# Designing a minibinder against a Streptomyces phosphopantetheine-binding protein

The target is a phosphopantetheine-binding protein from Streptomyces, or possibly one domain of it.

Target sequence: MSEHTTEHTTGPATGPATGPATGPATGPATGHTSGPAGGPASGPTAPGPPVPGAEVFEAVRRSILEVVPEIPAEEITPEASMVDLGCNSVDRADVVTLVLEELDLSVPVAEFQGLPTIGALVATLSRHR

Starting binder, 74 residues: SEEIKRILRELIEILIELVQRVEEDGDEEAKEILKVVIHYIKQFIAIVEGDKDEDVRKLLLKLQILIFFAEQDI

Co-folded model of the target and the binder:
């Protein structure tokens, strides 16, 4: 609410302390925040046409948890990397195998080259649905 | 064919063991063996890839995916 001097905090911030950051509100007014918080994943509660990426993401998340149950479910995000989550080459092969089987997809194996994040994997799988 | 499925399962087990020696133990000898084994497994895949048995196709897919990820790390 109040800042160090009135101009600095809300915005979150407000008046930036000269600038923050908003976040809240006013301060820093121009978006340097990476994207809006609303991720593209609309909720799984979207009833009508499913959002293909959301369904694919959930299949990937389930497969990761099945292969490496030790991974906290909340760490499995589109920005995460299976390598950084602790999946070795065998684990990653198992995850991809399970997802392709669950989604009944045929994807050329080369399509999996250079996919650094789970979101990139989801995008690739979604293109082949 | 049941024999093809048995061979494919054995190849998957061999690959998994070799990959683990390379990735977890840093075994350089296993790394050279892995390269040779992958070469011969790819030849075997080419021989049997026309098999229409669903279990064979699933095992072939798993084997191909495992090779792909293993090759990324060699």
């Amino acid at each position: 609410m109040s800042e160090h001097t009135t101009e600095h905090t809300t915005g979150p911030a407000t008046g930036p302390a000269t600038g923050p950051a908003t976040g809240p509100a006013t301060g820093p007014a121009t978006g340097h925040t990476s994207g809006p918080a609303g991720g593209p994943a609309s909720g799984p509660t979207a009833p009508g046409p499913p959002v293909p990426g959301a369904e694919v993401f959930e299949a990937v998340r389930r497969s990761i948890l099945e292969v490496v149950p030790e991974i906290p479910a909340e760490e499995i995000t589109p920005e995460a990397s299976m390598v950084d989550l602790g999946c070795n080459s065998v684990d990653r092969a198992d995850v991809v195998t399970l997802v392709l089987e669950e989604l009944d997809l045929s994807v050329p194996v080369a399509e999996f080259q250079g996919l650094p994040t789970i979101g990139a994997l989801v995008a690739t799988l979604s293109r082949h649905r | 064919s049941e024999e093809i499925k048995r061979i494919l399962r054995e190849l998957i087990e061999i690959l998994i063991e070799l990959v683990q020696r390379v990735e977890e133990d840093g075994d350089e000898e296993a790394k050279e063996i892995l390269k040779v084994v992958i070469h011969y497994i790819k030849q075997f895949i080419a021989i049997v890839e026309g098999d229409k048995d669903e279990d064979v196709r699933k095992l072939l897919l798993k084997l191909q995916i495992l090779i792909f990820f293993a090759e990324q790390d060699i």

The site centers on the target helix that carries Ser89 through Leu100, with Val109, Phe112 and Gln113 alongside. The binder faces it with its first and third helices. All structures and binding effects described here are computed, not measured. Each design is compared with the template, the best binder up to that point.

## 1. Ile65 to Met

Changing binder Ile65 to Met is computed to be favorable. In helix 3, isoleucine lies against target Ala93, Val96 and Thr97. Methionine gives up Thr97 but reaches Val109 and Phe112, so its longer, flexible chain probably fills this hydrophobic patch better. Met65 enters the template.

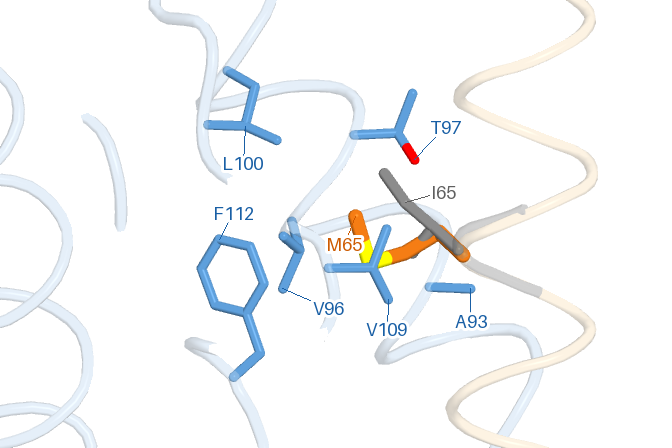
Ile65 to Met near Ala93, Val96, Val109 and Phe112, with the old side chain gray, the new one orange and target residues blue. Here and below, any dashes link polar atoms that lie close in one sampled model; the text goes by what most predictions agree on, which may be fewer bonds.

## 2. Lys62 to Ser

Binder Lys62 to Ser leaves predicted binding about the same. Lysine in helix 3 forms a salt bridge with target Asp94, whereas the short serine only grazes Thr97. The bridge apparently contributes little. The template keeps Lys62.

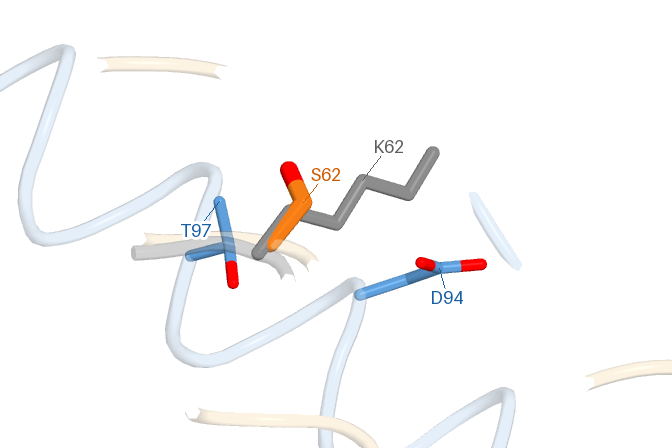
Lys62 to Ser beside target Asp94 and Thr97.

## 3. Lys62 to Tyr

With binder Lys62 changed to Tyr, predicted affinity increases. The salt bridge gives way to a hydrogen bond with target Asp94, and the ring rests against Ala93, Asp94 and Thr97. Covering more surface while still satisfying the carboxylate may explain the gain, although binder Leu61 loses contact with target Leu100. Tyr62 is carried forward.

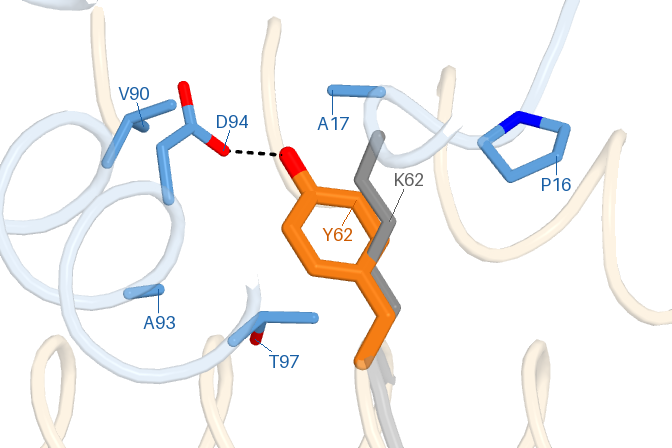
Lys62 to Tyr near target Ala93, Asp94 and Thr97.

## 4. Phe69 to Gln

Replacing binder Phe69 with Gln is disfavored by the calculation. This helix 3 ring lies across target Ser89, Arg92, Ala93 and Val96. Glutamine adds hydrogen bonding to Arg92 but loses Val96, and the binder repositions, restoring its Leu61 contact. Polar bonds seem a poor exchange for a large nonpolar surface here. Phe69 stays.

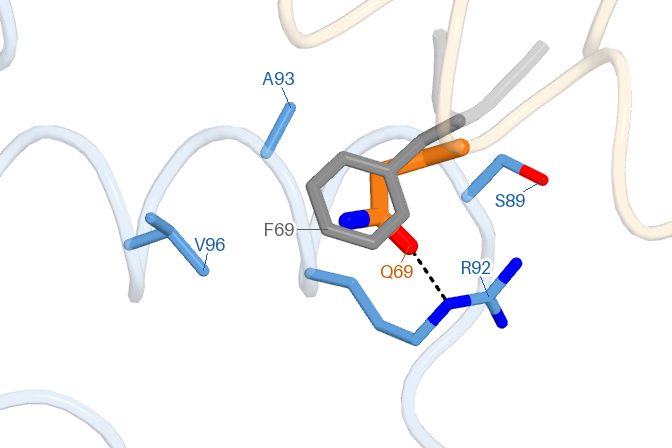
Phe69 to Gln among target Ser89, Arg92, Ala93 and Val96.

## 5. Phe69 to Met

Binder Phe69 to Met is predicted to be tolerated, with no clear gain. Methionine keeps the contacts with target Ser89, Arg92 and Ala93. Like glutamine, it loses Val96 and moves the binder, so the difference between them probably reflects polarity. The template is unchanged.

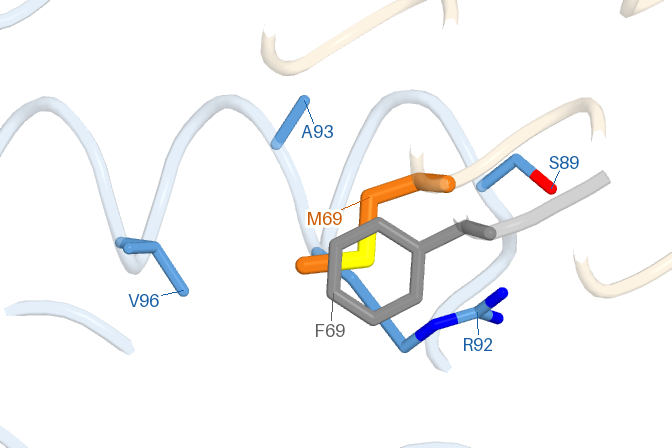
Phe69 to Met among target Ser89, Arg92, Ala93 and Val96.

## 6. Glu23 to Asn and Leu66 to Trp

Together, binder Glu23 to Asn and Leu66 to Trp are predicted to be severely damaging. In helix 1, asparagine loses glutamate's hydrogen bonds to target Ser89. In helix 3, tryptophan leaves Val90 and bonds to Asp94, while binder Tyr62 loses its own Asp94 bond and Ala93 contact and bonds to Glu101 instead. The bulky indole may displace Tyr62, but the two substitutions' effects cannot be separated. Neither is kept.

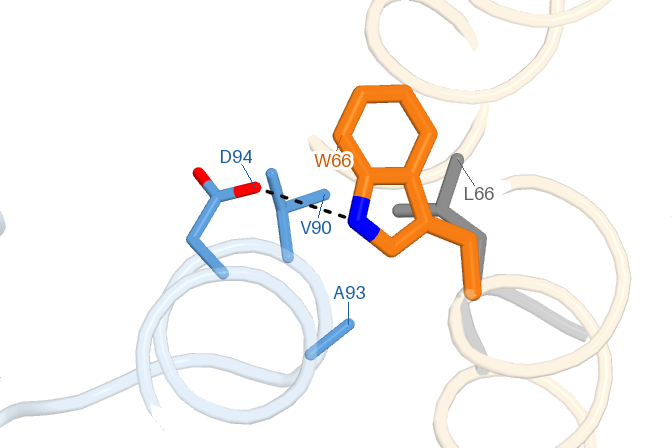
Leu66 to Trp near target Val90, Ala93 and Asp94.

## 7. Met65 to Leu and Phe68 to Leu

Predicted binding is stronger with binder Met65 and Phe68 both changed to Leu. Each keeps its target partners: Ala93, Val96, Val109 and Phe112 for position 65, and Val109, Phe112 and Gln113 for position 68. Nearby, binder Leu61 regains target Leu100 and binder Gln64 meets Val109. The leucines may let helix 3 settle more closely, though neither can be credited alone. Both join the template.

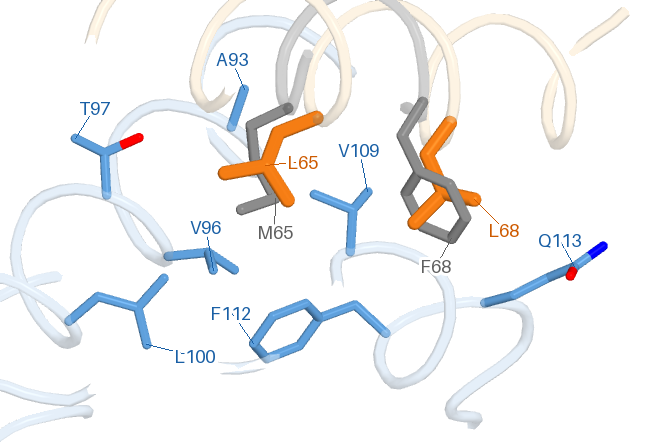
Met65 to Leu and Phe68 to Leu facing target Val96, Val109, Phe112 and Gln113.

## 8. Glu24 to Tyr

Binder Glu24 to Tyr is computed to be neutral. Either side chain only brushes target Asn88 from helix 1, so the ring finds little to cover. Some hydrogen bonds to Ser89 from binder Glu23, Phe69 and Asp73 disappear without evident cost. Glu24 remains.

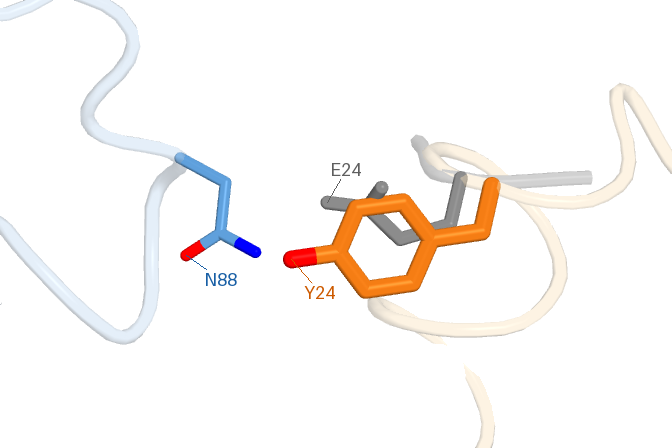
Glu24 to Tyr beside target Asn88.

## 9. Glu23 to Tyr

Predicted affinity hardly changes when binder Glu23 becomes Tyr. The hydrogen bonds to target Ser89 give way to ring contact with Asn88, the binder shifts, and its Leu61 leaves Leu100. Gains and losses may cancel. The template keeps Glu23.

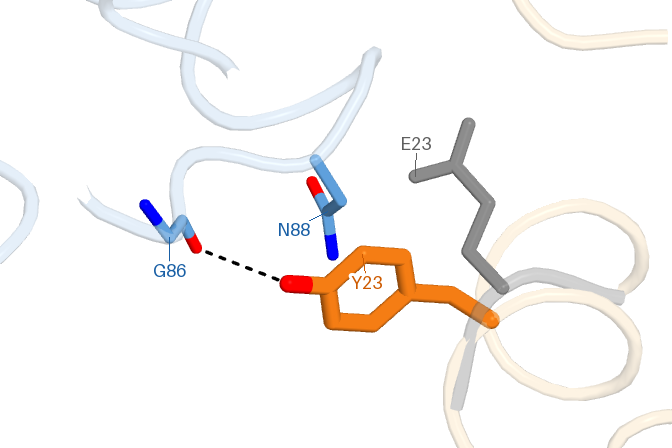
Glu23 to Tyr near target Gly86 and Asn88.

## 10. Leu68 to Tyr and Phe69 to Leu

Combining binder Leu68 to Tyr with Phe69 to Leu is computed to be highly unfavorable. Tyrosine retains leucine's partners and adds hydrogen bonds to target Gln113. Leu69 still meets Arg92 and Ala93 but no longer lies against Ser89 or Val96. Poorer packing may outweigh the new bonds, although either substitution could be responsible. Both are dropped.

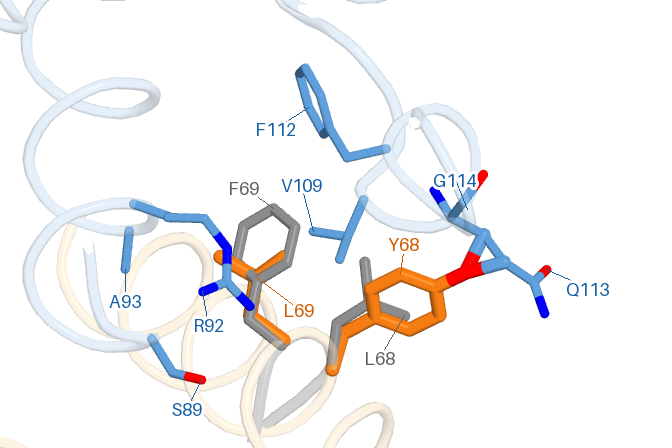
Leu68 to Tyr and Phe69 to Leu near target Ser89, Arg92, Phe112 and Gln113.

## 11. Leu65 to Trp

For binder Leu65 to Trp, predicted binding is much weaker. Tryptophan keeps all of leucine's partners and adds target Leu100, which binder Leu61 loses. A patch that accepts isoleucine, methionine and leucine is probably too tight for an indole, so touching more residues need not mean a better fit. Leu65 stays.

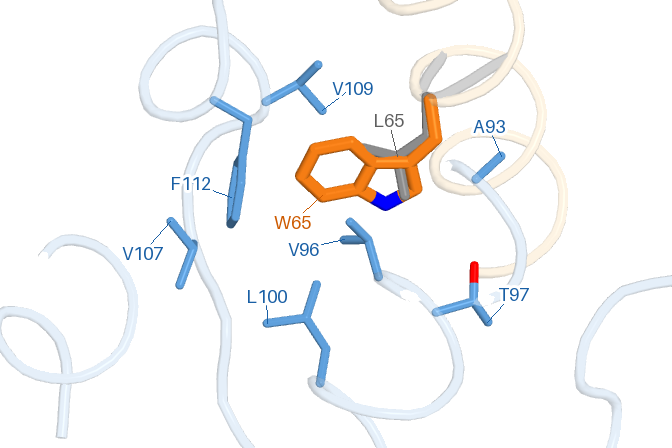
Leu65 to Trp against target Val96, Leu100, Val109 and Phe112.

## 12. Gln64 to Tyr and Phe69 to Glu

Predicted affinity decreases with binder Gln64 to Tyr plus Phe69 to Glu. Tyrosine contacts target Val109 just as glutamine does. Glutamate forms a salt bridge with Arg92 but loses Val96, and the binder moves. This resembles design 4 and is consistent with a cost for polarity at 69, though Tyr64 may contribute. Neither is retained.

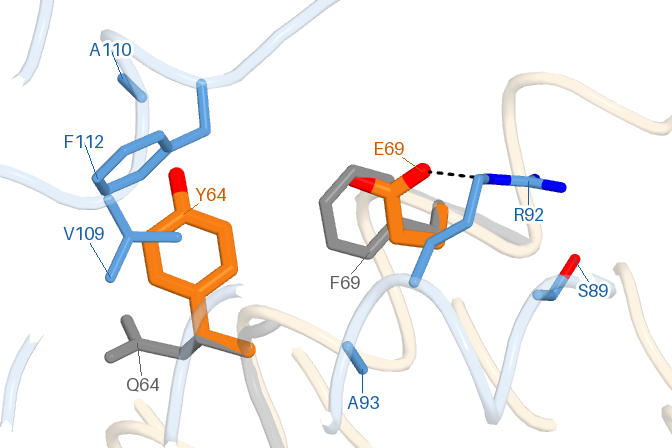
Gln64 to Tyr and Phe69 to Glu near target Arg92, Ala93 and Val109.

## 13. Glu24 to Lys

Changing binder Glu24 to Lys has little effect on predicted binding. The faint contact with target Asn88 disappears, as do the Ser89 hydrogen bonds from binder Phe69 and Asp73. Tolerance of a charge reversal suggests that this position is peripheral. The template stands.

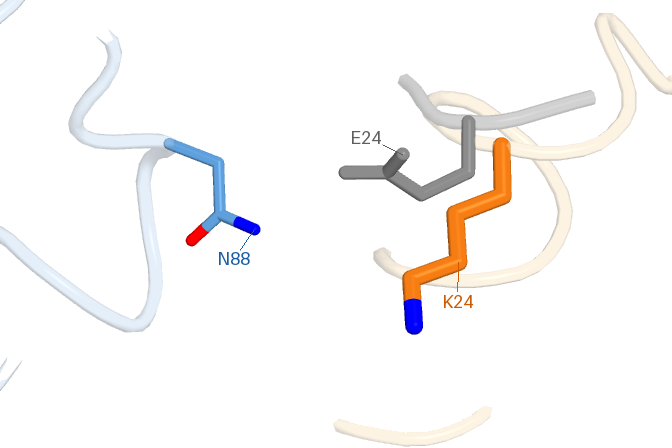
Glu24 to Lys beside target Asn88.

## 14. Glu23 to Lys

The calculation neither favors nor disfavors binder Glu23 to Lys. Lysine only skims target Asn88, and the Ser89 hydrogen bonds from binder positions 23, 69 and 73 are lost. These bonds appear dispensable, perhaps because water can replace them. Glu23 is kept.

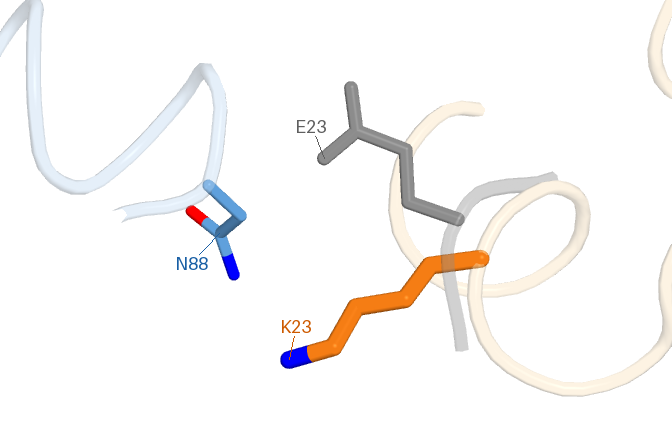
Glu23 to Lys beside target Asn88.

## 15. Gln20 to Tyr

Binder Gln20 to Tyr is predicted to be advantageous. Glutamine in helix 1 has no persistent target partner, whereas tyrosine reaches Val90 as the binder adjusts its position. The ring probably helps bury this valine, which binder Ile16, Val19 and Leu66 also contact. Tyr20 enters the template.

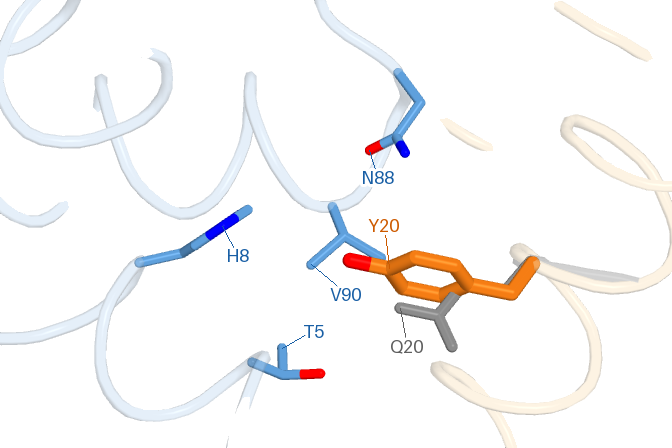
Gln20 to Tyr near target Asn88 and Val90.

## 16. Ala70 to Asn

With binder Ala70 changed to Asn, predicted binding is weaker. Both residues only graze target Ser89 from helix 3, but the binder shifts and its Phe69 and Asp73 lose their Ser89 hydrogen bonds. Designs 13 and 14 tolerate those losses, so the contacts do not explain this result. Asparagine's lower helix propensity is one possible cause. Ala70 stays.

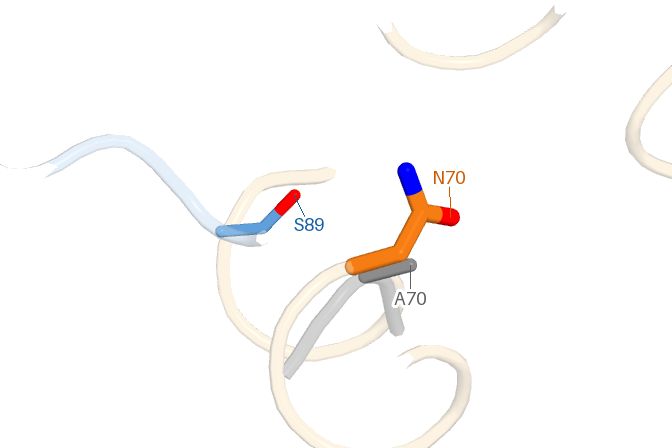
Ala70 to Asn beside target Ser89.

## What this target wants from a binder

Design 15 is the best overall, with Tyr20, Tyr62, Leu65 and Leu68 distinguishing it from the start. Its predicted binding is far stronger than the starting binder's, and its interface is modelled with confidence.

Final binder: SEEIKRILRELIEILIELVYRVEEDGDEEAKEILKVVIHYIKQFIAIVEGDKDEDVRKLLLYLQLLILFAEQDI

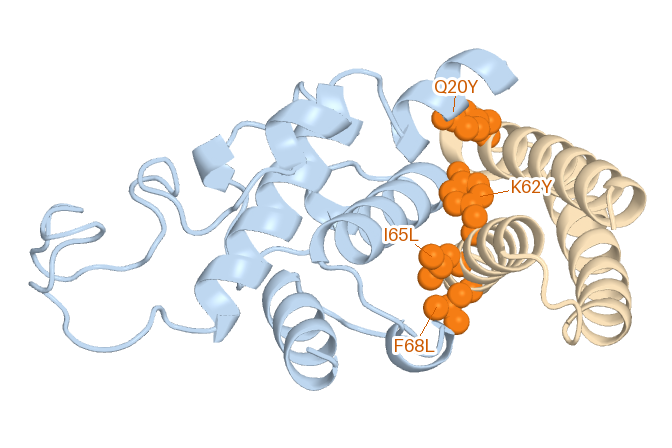
The final complex, with the target pale blue, the binder pale orange and side chains that differ from the start as orange spheres.

The predictions favor a well-fitted, largely nonpolar face on binder helix 3. Position 65 needs a medium-sized hydrophobic side chain against target Ala93, Val96, Val109 and Phe112, and leucine there works well with Leu68. Position 69 suits Phe or Met over Arg92 and Ala93. At 62, tyrosine combines packing with a hydrogen bond to Asp94. From helix 1, Tyr20 joins Ile16 and Val19 around target Val90, which Leu66 also covers.

Binder positions 23 and 24 accept varied side chains, even though their glutamates hydrogen-bond to target Ser89 and Asn88 in the final model. The predictions argue against Trp at 65, a polar replacement at 69 and Asn at 70. They also disfavor Asn23 with Trp66, and Tyr68 with Leu69, as pairs. Overall, they favor closely fitting packing over extra bulk or polar bonds gained at its expense.